# Side-chain fit between a minibinder and a cupin surface

A helical binder lying across strands and loops faces a problem of both shape and solvation. It must cover nonpolar side chains that stand at uneven heights, while leaving the polar groups among them with either a partner or access to water. The target here, a cupin domain-containing protein from Actinomycetes (possibly a single domain of it), posed this problem to a 72-residue minibinder.

Target sequence: MNIEPTISTVKNPPEQFAGDVWVDPIAAPHEADQRMTAALVRFAPGARTAWHSHARGQYLRVTAGVARFGDRDGTIIEVHPGQTLYTPPGQDHWHAAAPGCFMEHIALLESADDPADTTTWKEHITDDEYEGRRP

Starting binder: MTIEEKRAEVIRMLAEMKAKIKRNYADGKISKEAYDKFIRSTNFIAAYFFFYLNADGARDLLEELDREVDSQ

Every structure and every effect on binding below was computed, and is presumably a reasonable estimate rather than a measurement.

In the starting model, the binder's second helix supplied most of the interface, joined by the following loop and third helix. Each step altered the working design, meaning the best one so far, and was judged against it.

## 1. Y48->R

Binder Y48, on helix 2, rested against target V10, V23 and P25 and hydrogen-bonded to target N12. With arginine there, the design ranked far lower and was set aside. The model could not place the variant reliably. Presumably a flexible, charged side chain was a poor replacement for a ring on this largely nonpolar patch.

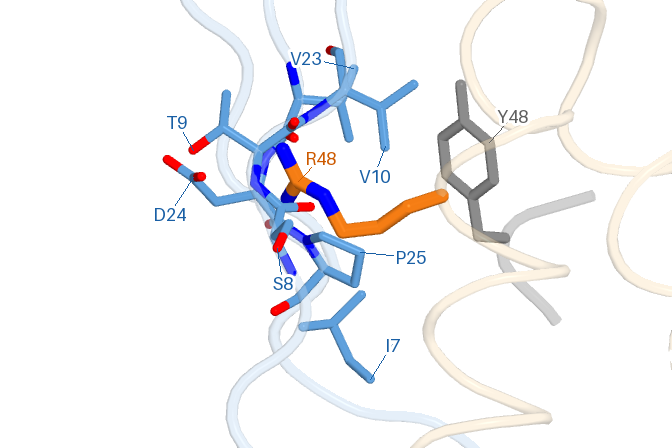
Y48->R laid onto the earlier pose near target V10, V23 and P25, with the old side chain gray, the new one orange and target residues blue. Dashes in these pictures mark polar contacts in a single prediction; the text counts only contacts that most of the models share.

## 2. L61->M

Methionine replaced binder L61, which reached from helix 3 to target loop residues I7, S8 and V10. Predicted binding was weaker, and leucine stayed. M61 touched target I7, V10 and P25 but not S8, while binder Y52 lost its backbone hydrogen bond to target W121. The longer, unbranched chain may have shifted how the binder sat.

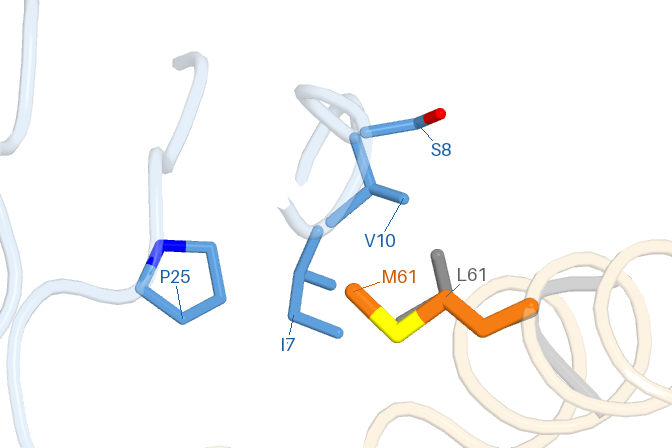
L61->M beside target I7, S8, V10 and P25.

## 3. Y48->Q

Glutamine was tried in place of binder Y48, the ring that covered target V10, V23 and P25 and bonded to N12. The modelled interface deteriorated sharply, so the substitution was dropped. No dependable arrangement of the complex emerged. Since glutamine is neutral and can form hydrogen bonds, the missing ring seemed a better explanation than charge alone for the losses at this position.

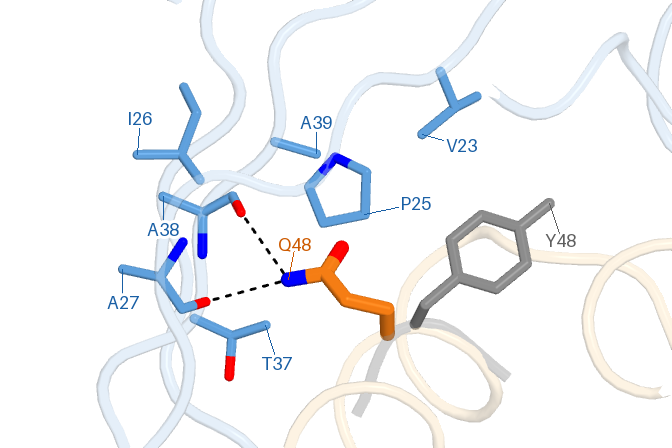
Y48->Q with target V23, P25, I26 and T37.

## 4. Y52->L

At the end of helix 2, binder Y52 lay against target N12, F17 and V23, its backbone bonded to target W121. Changing it to leucine made predicted binding much weaker, and tyrosine was retained. The variant's position was too uncertain for contacts to be read. Leucine is hydrophobic, but probably lacked the reach and flat face needed beside target F17.

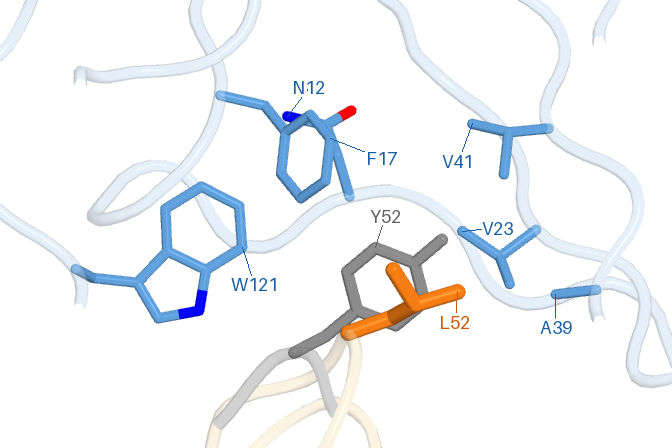
Y52->L among target N12, F17, V23 and W121.

## 5. L61->I

Binder L61, in contact with target I7, S8 and V10, was exchanged for its isomer isoleucine. This design ranked lower and was not kept. Of those partners, I61 reached only V10, and binder Y48 lost touch with target P25, although binder F44 gained target E4. Moving the branch toward the backbone apparently left the side chain less able to span the loop.

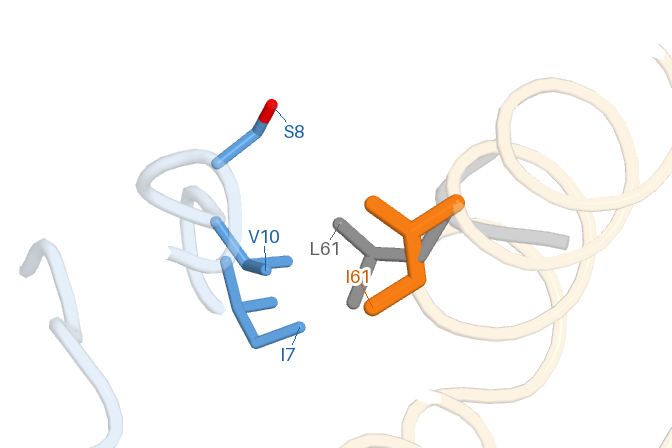
L61->I facing target I7, S8 and V10.

## 6. G57->I

Isoleucine was introduced at binder G57, a helix 3 residue that only grazed target V10. The variant ranked far below the working design, which kept its glycine. The model found no convincing placement for it. A glycine with little contact can still matter by allowing close approach, and a bulky branch here may have held the surfaces apart.

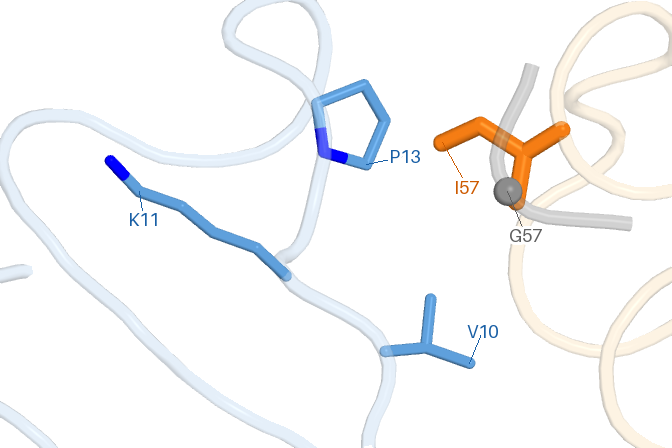
G57->I near target V10, K11 and P13.

## 7. Y48->K and F50->Y

Lysine replaced binder Y48, the partner of target V10, N12, V23 and P25, while tyrosine replaced binder F50, which leaned on target P115 and A116. Predicted binding was far weaker, and neither substitution was carried forward. The complex was too uncertain to describe. Earlier results at position 48 made lysine the likelier cause, but the effect of F50->Y could not be separated.

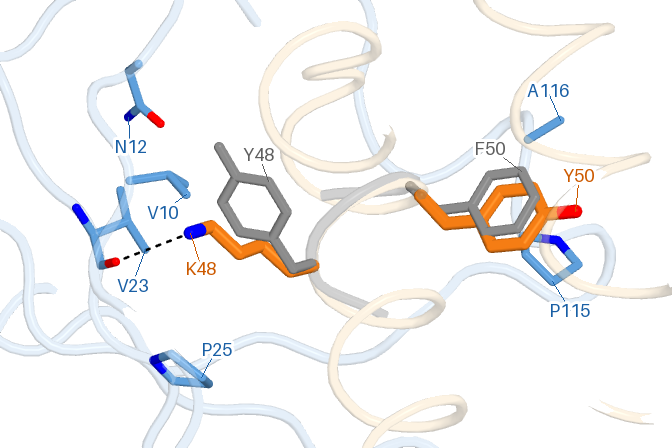
Y48->K and F50->Y with target V10, N12, V23, P25, P115 and A116.

## 8. F44->L and A47->V

In the middle of helix 2, binder F44 became leucine and A47 became valine. The phenylalanine had spread over target P5, I7 and P25 through A28, whereas the alanine had only brushed target A28, P29 and T37. The modelled interface improved, and this became the working design.

L44 held target P5, P25, I26 and A27, and V47 settled against target A28 and T37. Binder R40, I45 and F51 gained contact with target N2, I7 and T37, respectively, while binder I3 left target E15 and R40 left target A28. A smaller residue at 44 may have let the helix settle differently, though this step could not divide the credit.

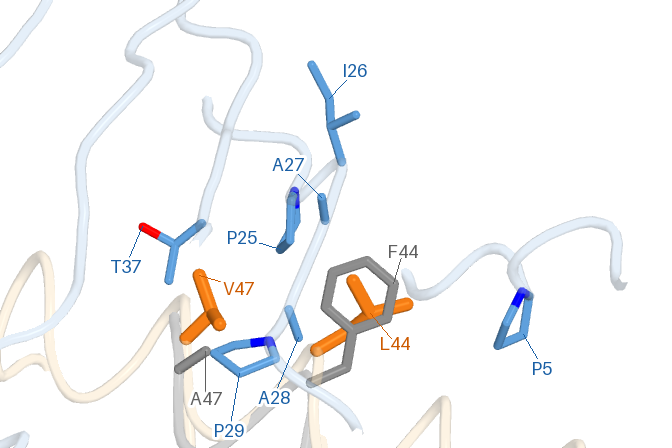
F44->L and A47->V against target P5, P25, I26, A27, A28 and T37.

## 9. V47->F

Binder V47, now touching target A28 and T37, was enlarged to phenylalanine. The design ranked much lower, leaving valine in place. F47 had the same partners, and contacts even appeared elsewhere, including a hydrogen bond from binder N54 to the backbone of target K11. The contacts did not explain the loss; crowding by the large ring was one possibility.

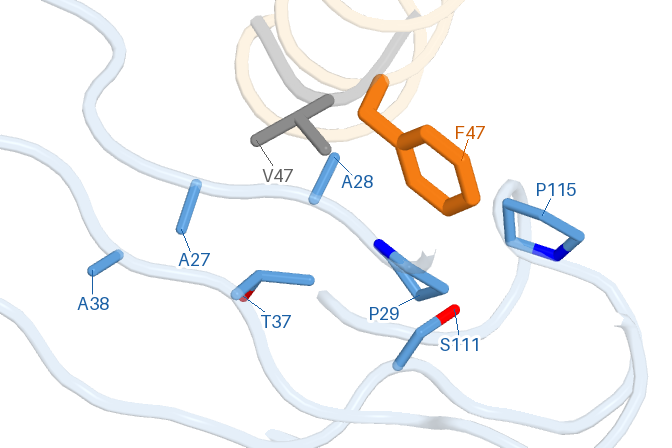
V47->F near target A28, P29, T37 and S111.

## 10. Y48->A

Alanine replaced binder Y48, which in the working design touched target V10 and V23 and bonded to N12. The modelled interface deteriorated severely, and the variant was discarded. It had no trustworthy binding geometry. Alanine adds neither charge nor bulk and suits a helix, so the result pointed to the loss of tyrosine's own packing and hydrogen bond.

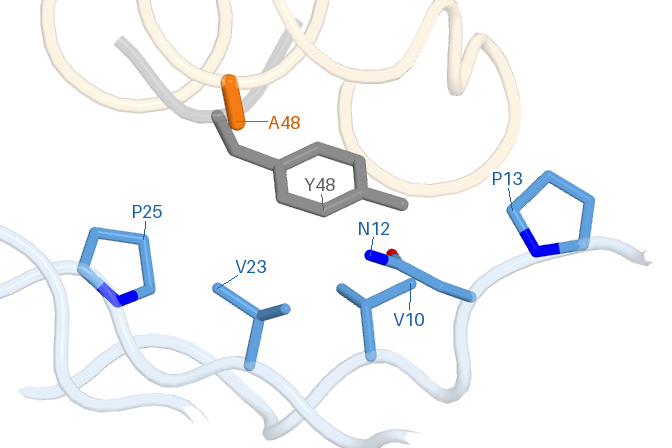
Y48->A laid onto the earlier pose beside target V10, N12, V23 and P25.

## 11. F51->I

Binder F51, late in helix 2, contacted target strand residues T37, A39 and L109 and made a backbone hydrogen bond to target W121. With isoleucine in its place, predicted binding was stronger, and the substitution joined the working design. I51 kept only the L109 contact and the backbone bond. Fewer contacts did not by themselves account for a gain, but a compact side chain may have fitted more easily against the strands.

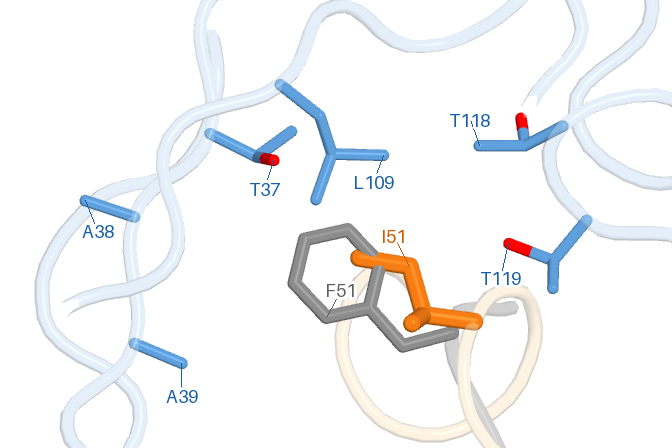
F51->I with target T37, A39, L109 and T119.

## 12. K37->Y

Tyrosine was substituted for binder K37, a helix 2 residue at the very edge of contact with target P5. The ranking was essentially unchanged, and lysine remained. Y37 lay against that proline, as did binder S41, and binder L61 regained target I7. Extra contact at this rim seemed to bring little net benefit.

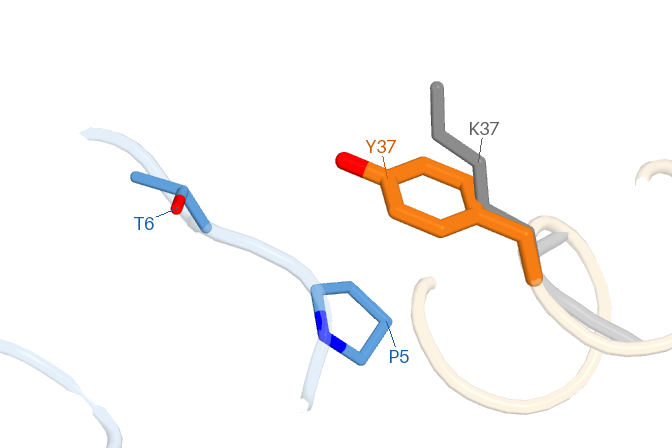
K37->Y beside target P5 and T6.

## 13. L61->F

Binder L61, then resting on target S8 and V10, was changed to phenylalanine. Much weaker predicted binding followed, so leucine was kept. The model could no longer seat the binder with any certainty. Together with the methionine and isoleucine results, this suggested that the target loop selected for leucine's shape, with a rigid ring the hardest of these to accommodate.

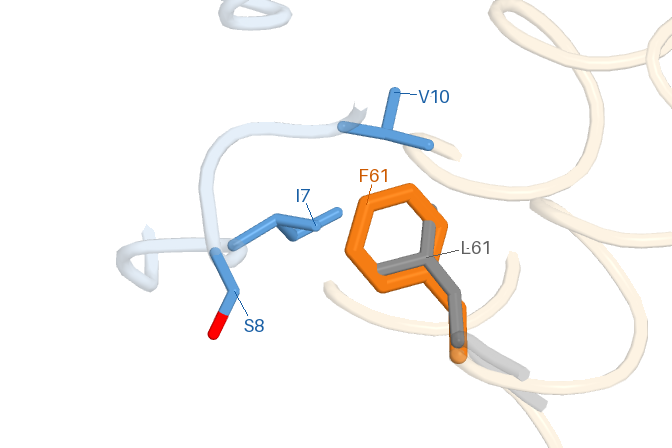
L61->F next to target I7, S8 and V10.

## 14. R40->E

Glutamate reversed the charge of binder R40, which extended from helix 2 to target N2, P5 and H30 and hydrogen-bonded to the histidine. The variant ranked far lower and went no further. E40 still touched P5 and formed hydrogen bonds to N2 and H30, but it lay close to target E4, arginine's salt-bridge partner in the starting model. Repulsion between the carboxylates probably outweighed those bonds.

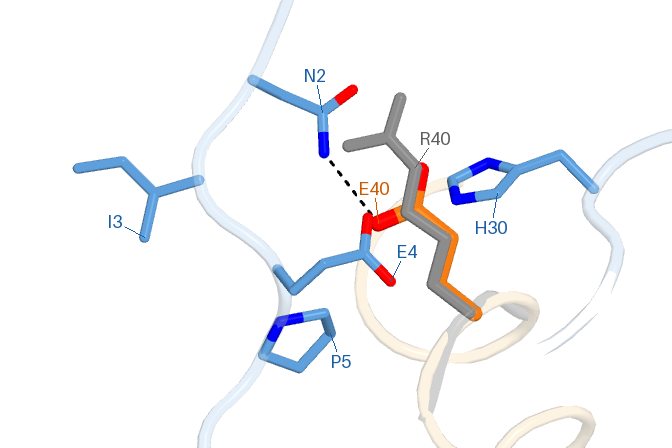
R40->E among target N2, E4, P5 and H30.

## 15. I51->V

Binder I51, which touched target L109 and bonded through its backbone to target W121, was shortened to valine. Predicted binding stayed about level, and the working design kept isoleucine. V51 preserved both interactions and added a backbone bond to target T119, while binder L44 gained target I26. Isoleucine's extra carbon appeared to matter little.

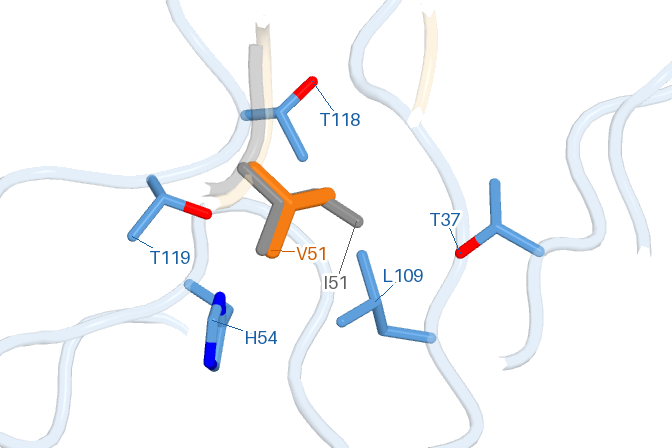
I51->V near target T37, L109 and T119.

## 16. A8->Q and K37->Y

Glutamine replaced binder A8, on helix 1 and without lasting target contact, and tyrosine again replaced binder K37, which skimmed target P5. The pair ranked far lower and was rejected. Y37 met P5 as before, binder Y48 gained target P25, and Q8 found no steady partner on the target.

Because K37->Y alone had been neutral in the same design, the loss implicated A8->Q, by itself or in combination. The interface offered no explanation, although a disturbance of the binder's own helix packing was conceivable.

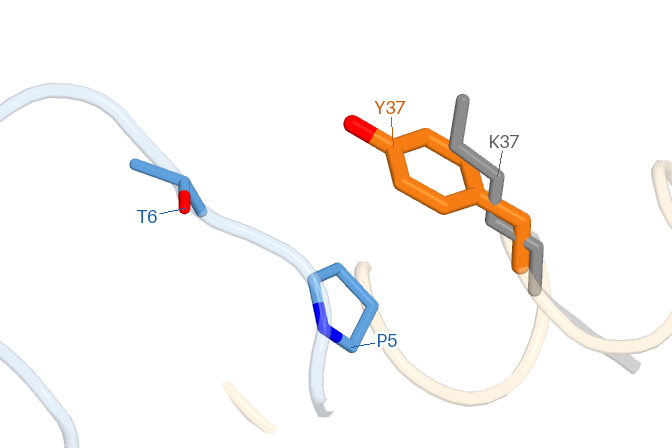
The K37->Y substitution with target P5 and T6.

## 17. V47->A

Binder V47, lying against target A28 and T37, was returned to alanine. The modelled interface improved, and the substitution was adopted. A47 reached both partners despite its size. Binder N43 gained target H30 and binder L61 regained target I7, while R40 lost target N2.

A methyl group apparently sufficed in this narrow space, consistent with the result for phenylalanine. This also suggested that F44->L had driven the gain in step 8, although position 51 had changed in the meantime.

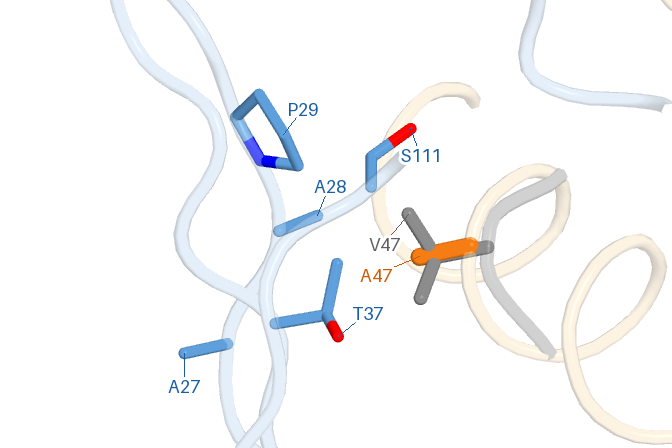
V47->A beside target A28, P29 and T37.

## The resulting design

The best design came from step 17 and ranked far higher than the start, from which it differed only by F44->L and F51->I. Its interface was predicted with confidence.

Final binder: MTIEEKRAEVIRMLAEMKAKIKRNYADGKISKEAYDKFIRSTNLIAAYFFIYLNADGARDLLEELDREVDSQ

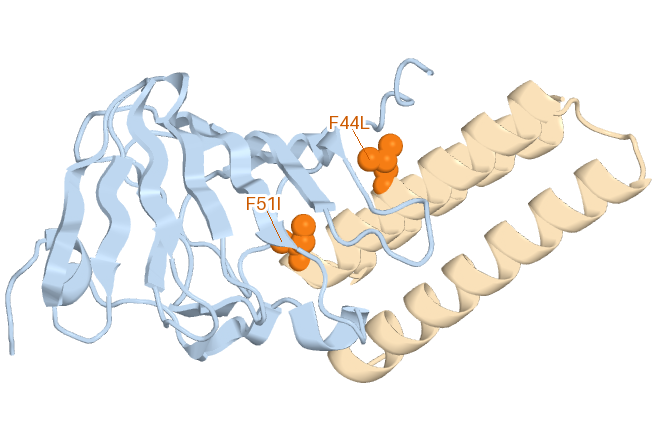
The whole final complex, with the target pale blue, the binder pale orange and the side chains changed by F44->L and F51->I as orange spheres.

## What the target asked of a binder

The predictions favored an interface carried by helix 2, with tyrosines at binder positions 48 and 52. Y48 covered target V10, V23 and P25 and bonded to N12, while Y52 met target N12, F17, V23 and W121. Every replacement tried at either position ranked far lower, though no other aromatic residue was tested.

Around them, the model preferred aliphatic side chains of modest size: leucine at 44 over target P5, I7 and P25 through A28, alanine at 47 against target A28 and T37, and isoleucine or valine at 51 against target L109. On helix 3 it favored glycine at 57 and leucine at 61. At the polar edge, binder R40 paired with target E4 and hydrogen-bonded to target H30.

The predictions argued against removing either tyrosine, adding bulk at binder positions 47 or 57, reshaping the leucine at 61, or placing a negative charge near target E4. They also supported keeping binder A8, despite its lack of steady target contact. Additional contacts were an unreliable guide to predicted binding, which appeared to depend more on suitable size, shape and charge at each position.